Side-chain replacements in a nanobody against a Bacteroidota zinc ribbon protein

The target was a putative zinc ribbon domain-containing protein from Bacteroidota, possibly a single domain of it.

Target sequence: MENKIICQSCGMPLDTEAVKGTEKNGLKSNEYCKYCYEDGTFKNPKMNLEDMENNVKNQMKKLELHEYAIQKAVNILPALKRWKSN

Starting nanobody: QVQLQESGGGLVQAGGSLRLSCAASGSIEFILNTGWYRQAPGKQRELVAAILHDDDTYYANSVKGRFTISRDNAANTVYLQMNSLKPEDTAVYYCNVVVLNRGGVAENYWGQGTQVTVSS

Computed backbone of the complex, before any changes:
Amino acid sequence: MENKIICQSCGMPLDTEAVKGTEKNGLKSNEYCKYCYEDGTFKNPKMNLEDMENNVKNQMKKLELHEYAIQKAVNILPALKRWKSN
Amino acid sequence: QVQLQESGGGLVQAGGSLRLSCAASGSIEFILNTGWYRQAPGKQRELVAAILHDDDTYYANSVKGRFTISRDNAANTVYLQMNSLKPEDTAVYYCNVVVLNRGGVAENYWGQGTQVTVSS
């Protein structure tokens, strides 16, 4: 059964173990990717939501992704676990 | 590294159909995004259709209802079914693939292009 999960910080698909971050005990995270989260902590702890929105947009533009994909990826960020607690 | 192999282009009369294929091989963990772009001589390259990681699709207004993008994830292959072709669809069509490689790095790759010519 295919189970699609995404990083709850930046939206990166977590389809494989290779992209998952790690908890303090070394186990792979099912909630956060390795670019955002390592050893139980966020690698970018000072970022706020707007900072992450700009980061995602800029990285996707560098990969030449079209505006529909970029806007969709940015629009999901406020609903992700890291950002939705207000 | 990743290699793309495009096929399916050619000459077709208006009203006809073609099916383009783009097969990706190499160091691929998974495919993040796939799209087809086209470029006529002297024009900017334009996005025709895309399929995202979550299977959501996008189509340019000029091709909606006539073109269908799909993929076979097991074969790392994306397809563009082009129906009801018009002379205005004449262009070189390029496959674009964004992959996550086995080193965990996202990379953008372009095919060499395949000519589609629609005669009136």

The site on the target combined loop residues, including Pro13, Asp15, Tyr35 and Glu64 to His66, with helical ones, including Leu63, Tyr68 and Lys72. Every structure and outcome here was computed, and none rests on a binding measurement.

Numbering runs sequentially along each chain, without an antibody scheme, and residues not marked as the target's belong to the nanobody. Each variant was made from the working design, the best one up to that point, and compared with it.

1. N33E + L52V + H53I gave a large predicted loss. Asn33 had rested on target Leu65, Leu52 on target Tyr68, Ala69 and Lys72, and His53 on target Pro13, with a backbone hydrogen bond to target Lys4. The variant could not be placed reliably, and no single replacement could be blamed.

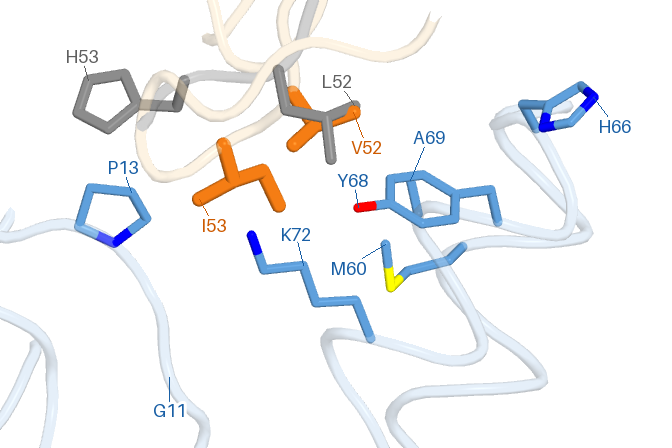
L52V and H53I near target Pro13, Tyr68 and Lys72, with old side chains gray, new ones orange and target residues blue. Each close-up shows one of several predicted models, with close polar atoms joined by dashes; a bond that most other predictions lack is treated as absent in the text.

2. H53Y was favored by the calculation and entered the working design. This CDR2 position gave up its backbone hydrogen bond to target Lys4, kept its contact with target Pro13 and reached target Ile6. The larger ring probably covered this nonpolar patch better.

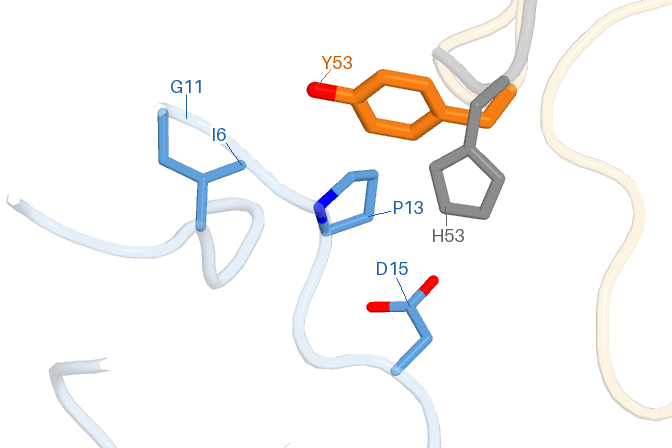
H53Y beside target Ile6, Gly11, Pro13 and Asp15.

3. For N108S, the predicted effect was strongly negative. Serine at this CDR3 position preserved the hydrogen bond to the backbone of target Leu63 but no longer packed against that residue. In this background, the shorter side chain may have left the leucine less well covered.

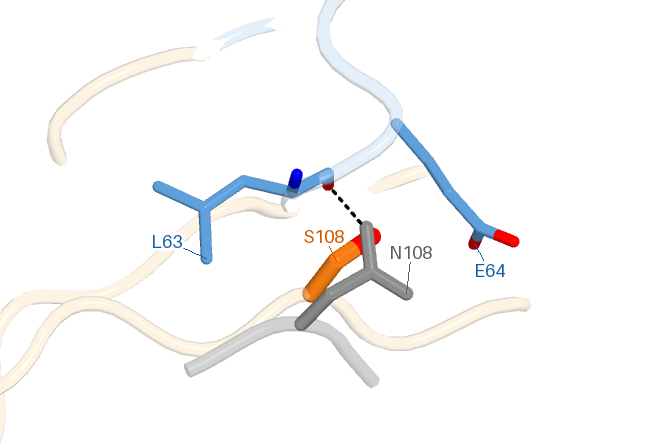
N108S next to target Leu63 and Glu64.

4. Y58S was expected to hurt badly. Tyr58 in CDR2 had lain against target Tyr68, and with serine no dependable model of the complex emerged. A small hydroxyl side chain presumably could not stand in for the contact between two rings.

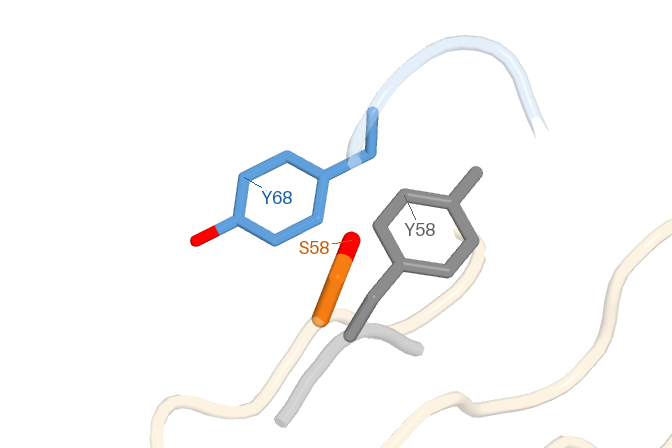
Y58S and target Tyr68.

5. G104D was strongly disfavored by the calculation. Gly104 in CDR3 had made a backbone hydrogen bond to target Tyr35, whereas the variant's position on the target was uncertain. Glycine allows backbone angles and close approaches that other residues resist, which may have mattered here.

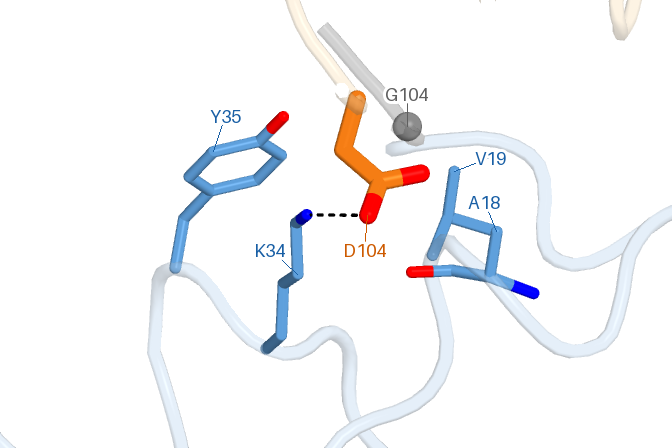
G104D among target Ala18, Val19, Lys34 and Tyr35.

6. F30H + Y53Q + V105P brought a large predicted loss. Phe30 in CDR1 had covered target Pro13 and Asp15, Tyr53 had covered target Ile6 and Pro13, and Val105 had only grazed target Tyr35. No trustworthy arrangement was found. More polar side chains around the target's proline, or a stiffer CDR3, could have been responsible.

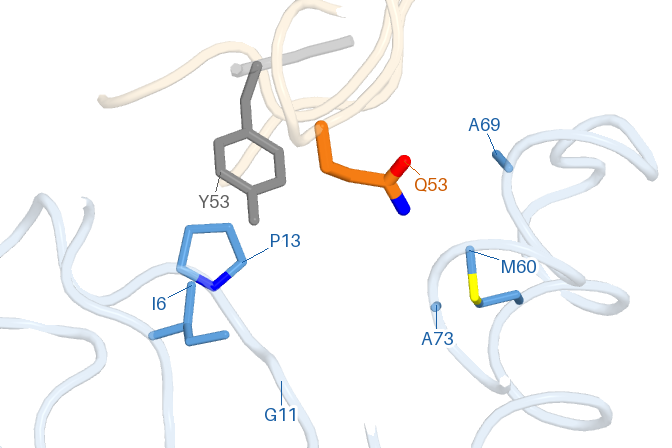
Y53Q, overlaid on the earlier design's pose, near target Ile6, Gly11 and Pro13.

7. A50Y had a negative predicted effect. Tyrosine in CDR2 kept alanine's contact with target His66 and added target Ala69. Elsewhere, Leu100 settled against target Val19, while Gly103 lost a backbone hydrogen bond to target Lys34. The extra bulk may have shifted the nanobody enough to outweigh the added packing.

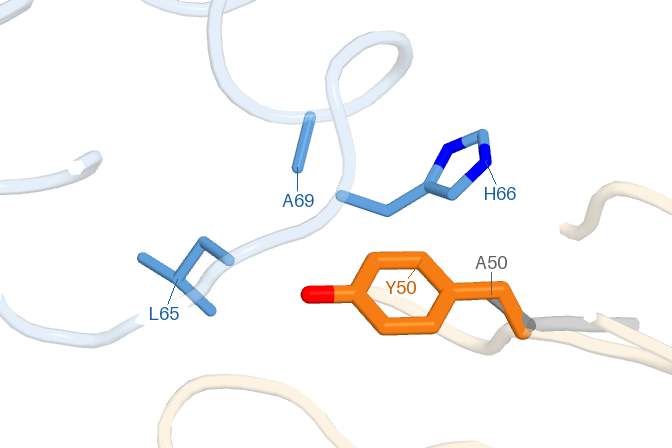
A50Y beside target Leu65, His66 and Ala69.

8. L100I + V105I + N108S produced a predicted gain, and all three CDR3 replacements were carried forward. Both isoleucines, like their predecessors, touched the target only lightly. Ser108 kept the packing on target Leu63 and the hydrogen bond to its backbone, and added a hydrogen bond to target Glu64. Since N108S alone had been strongly disfavored, its effect apparently depended on one or both isoleucines.

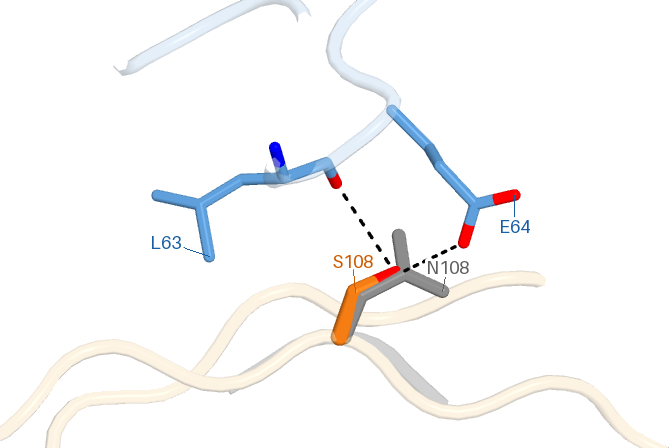
N108S with target Leu63 and Glu64.

9. With S108L, the calculation showed a large loss. Serine had hydrogen-bonded to target Leu63 and Glu64, and the leucine variant had no well-defined placement. A leucine side chain cannot form such bonds and may also have been too bulky so near the target's backbone.

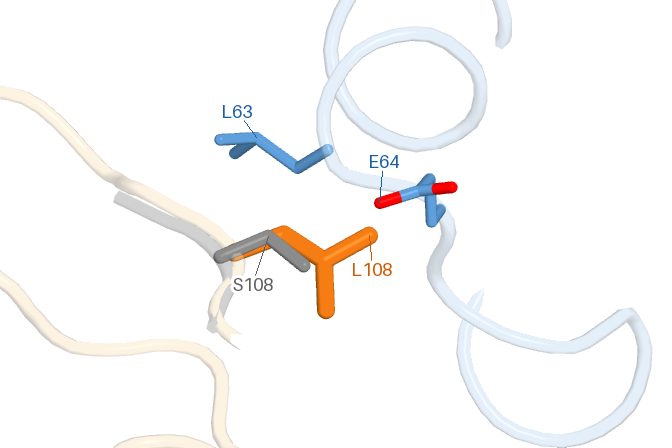
S108L, superimposed on the earlier design's pose, by target Leu63 and Glu64.

10. F30L + L32R + I100T was disfavored. Arg32 stayed on target Pro13 and formed a salt bridge with target Asp15, but Leu30 lost phenylalanine's contact with that proline. Thr100 remained peripheral. Tyr53 gained packing on target Ile6, while hydrogen bonds from Asn33 to target His66 and from Ser108 to target Glu64 disappeared. The new charge pair apparently did not cover these losses.

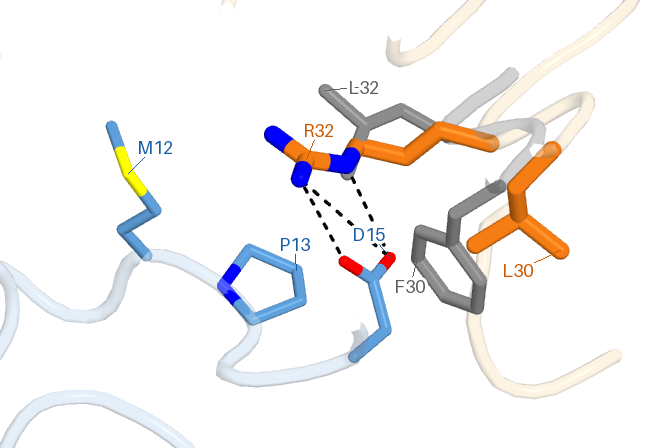
L32R and F30L near target Met12, Pro13 and Asp15.

11. G104P + I105Y + E107N was expected to hurt considerably. Proline, which lacks an amide hydrogen, lost the backbone hydrogen bond to target Tyr35, while positions 105 and 107 stayed marginal. Packing appeared elsewhere, with Glu29 on target Ala18, Val98 on target Leu63 and Ile100 on target Met12. Removing the glycine was a plausible cause, though this variant did not isolate it.

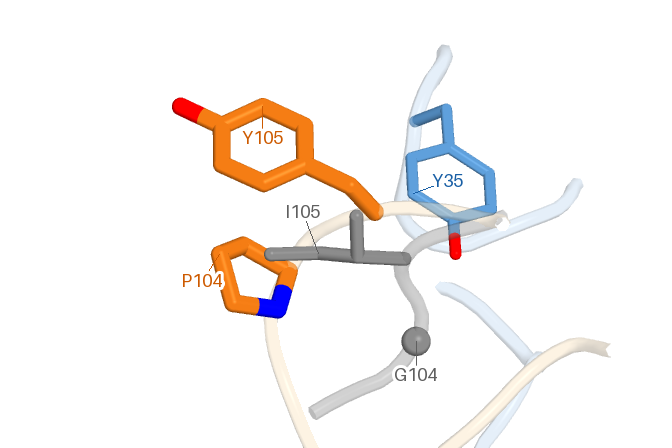
G104P and I105Y by target Tyr35, with the old binder overlaid on the new pose.

12. N33D was expected to help, and it joined the working design. Aspartate in CDR1 retained the contact with target Leu65 and the hydrogen bond to target His66, and now packed on that histidine too. A carboxylate may be a better partner for the imidazole while taking up no more room. Asp56 gained packing on target Lys72, and Ser108 lost its bond to target Glu64.

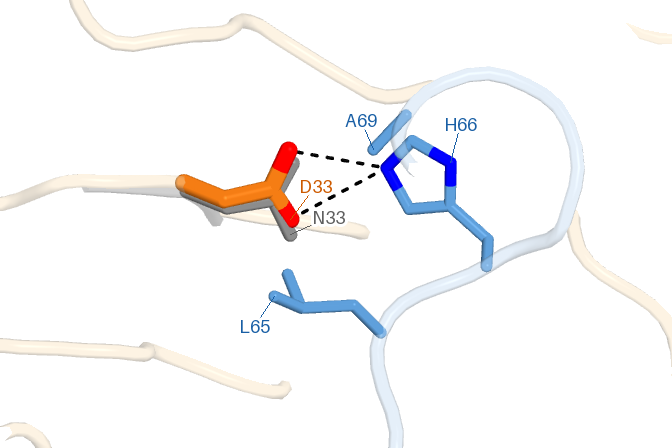
N33D beside target Leu65, His66 and Ala69.

13. G104D, made this time in the updated working design, gave a predicted loss. Aspartate kept the backbone hydrogen bond to target Tyr35 and formed a salt bridge with target Lys34, and Val98 reached target Leu63. However, Gly103 lost its backbone bond to that lysine. The loop shape allowed by glycine seemed to be worth more than the charge pair.

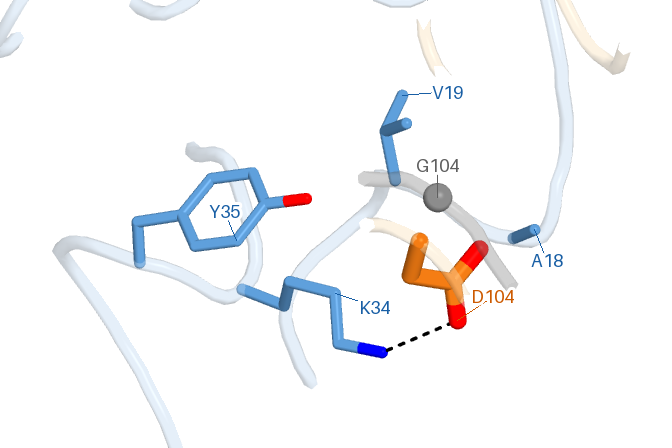
G104D with target Lys34, Tyr35, Ala18 and Val19.

14. The predicted effect of L52E + Y53I + E107V was strongly negative. Leu52 had lain on target Tyr68, Ala69 and Lys72, Tyr53 by now on target Lys4 and Pro13, and Glu107 had just brushed target Leu63. The variant could not be positioned with confidence. Burying a charge at 52 and removing the ring at 53 were both possible causes.

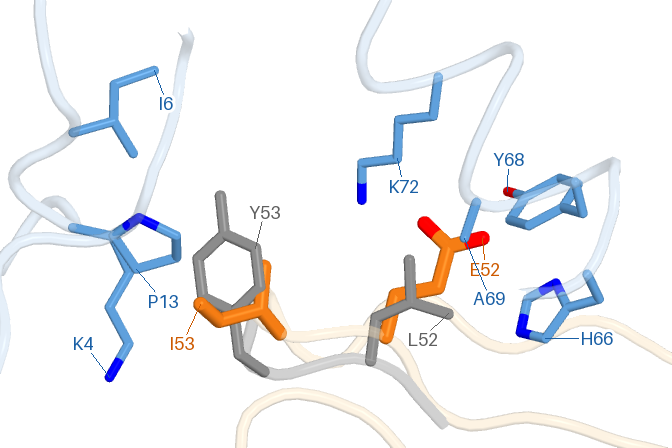
L52E and Y53I, overlaid on the earlier design's pose, near target Lys4, Pro13, Tyr68 and Lys72.

15. L52Y was heavily disfavored by the calculation. Leucine's fit against target Tyr68, Ala69 and Lys72 gave way to an unreliable model of the complex. This stretch of helix seemed to call for a side chain of leucine's size and shape, with little room for a rigid ring.

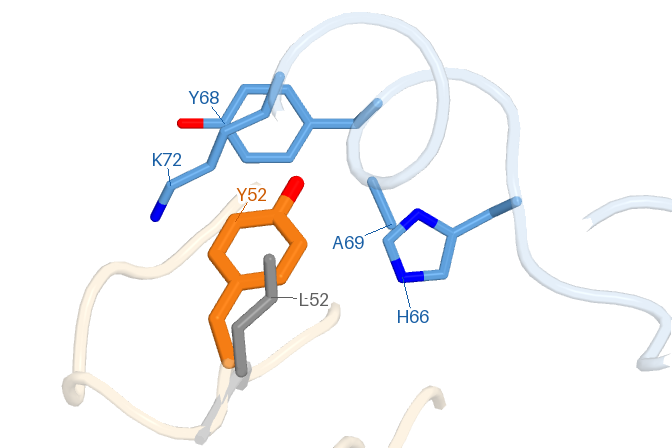
L52Y, superimposed on the earlier design's pose, by target Tyr68, Ala69 and Lys72.

16. E107Y left the prediction essentially unchanged and was not kept. Tyrosine, like glutamate, only skimmed target Leu63, which suggested that this CDR3 side chain contributed little. The hydrogen bond from Ser108 to target Glu64 returned without evident benefit.

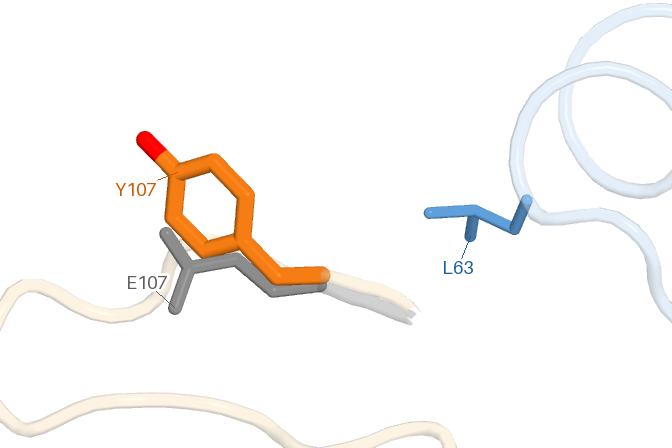
E107Y and target Leu63.

17. E29Y led to a predicted loss. Either side chain at this CDR1 position rested on target Thr16, but with tyrosine, Phe30 lost its own contact with that threonine and Asp56 stopped packing on target Lys72. The ring may have displaced its neighbor while adding nothing new.

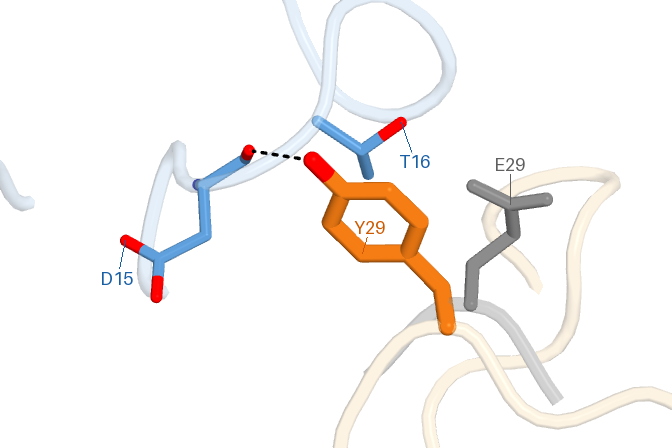
E29Y near target Asp15 and Thr16.

18. D33H was expected to hurt greatly. Histidine still touched target Leu65 but lost both the packing and the hydrogen bond with target His66. Packing of Leu52 on target Ala69 and of Asp56 on target Lys72 also vanished. This supported the idea that a compact hydrogen-bond acceptor suited position 33.

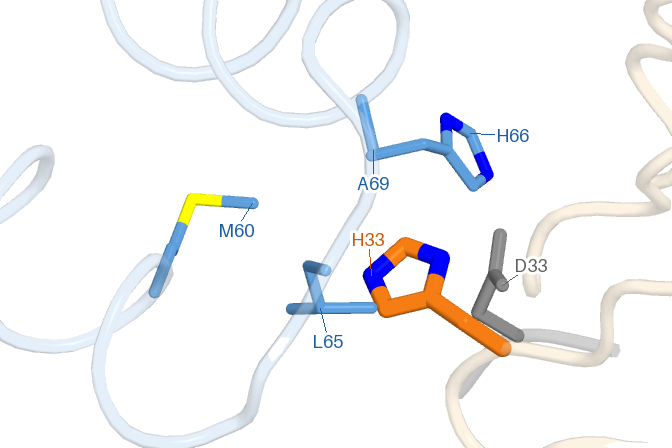
D33H among target Met60, Leu65, His66 and Ala69.

19. For F30Y + Y53K + G103D, the predicted loss was large. Tyr30 added a hydrogen bond to the backbone of target Pro13, Lys53 traded contact with target Lys4 for a salt bridge with target Asp15, and Asp103 kept the backbone bond to target Lys34. Positions 29 and 30 both came away from target Thr16. These contacts did not clearly explain the size of the loss.

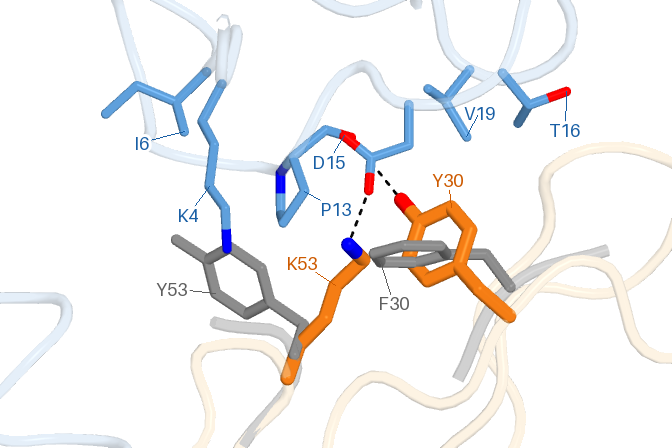
F30Y and Y53K near target Lys4, Pro13, Asp15 and Thr16.

The best design overall was variant 12, which carried N33D + H53Y + L100I + V105I + N108S and showed a large predicted gain over the start.

Final nanobody: QVQLQESGGGLVQAGGSLRLSCAASGSIEFILDTGWYRQAPGKQRELVAAILYDDDTYYANSVKGRFTISRDNAANTVYLQMNSLKPEDTAVYYCNVVVINRGGIAESYWGQGTQVTVSS

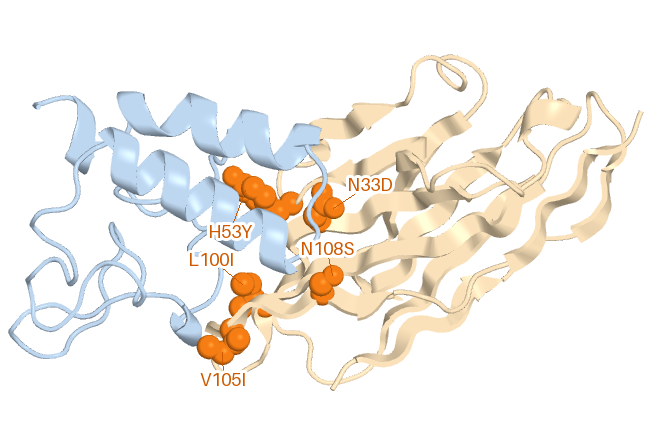
The whole final complex, with the target pale blue, the nanobody pale orange and the side chains that differ from the start as orange spheres.

Against this target, the predictions favored aromatic side chains at 30 and 53, flanking target Pro13 together with Leu32. On the target helix bearing Tyr68 and Lys72, they favored leucine at 52 and tyrosine at 58. Asp54 and Asp56 formed salt bridges with that lysine, although neither was varied. Beside target His66, the preference was for a compact aspartate at 33 and for alanine over tyrosine at 50.

In CDR3, the predictions favored glycine at 104, in a loop that made backbone hydrogen bonds to target Lys34 and Tyr35. Position 108 did best with a small polar side chain bonding to the backbone of target Leu63, with serine favored only in the company of Ile100 and Ile105. Position 107 tolerated tyrosine.

The calculations argued against added bulk at 29, 33, 50, 52 and 108, against removing the ring at 58, and against replacing Gly104. Every variant that gained a salt bridge to target Asp15 or Lys34 was disfavored overall, so preserving the existing packing and backbone bonds appeared to matter more than adding charge pairs.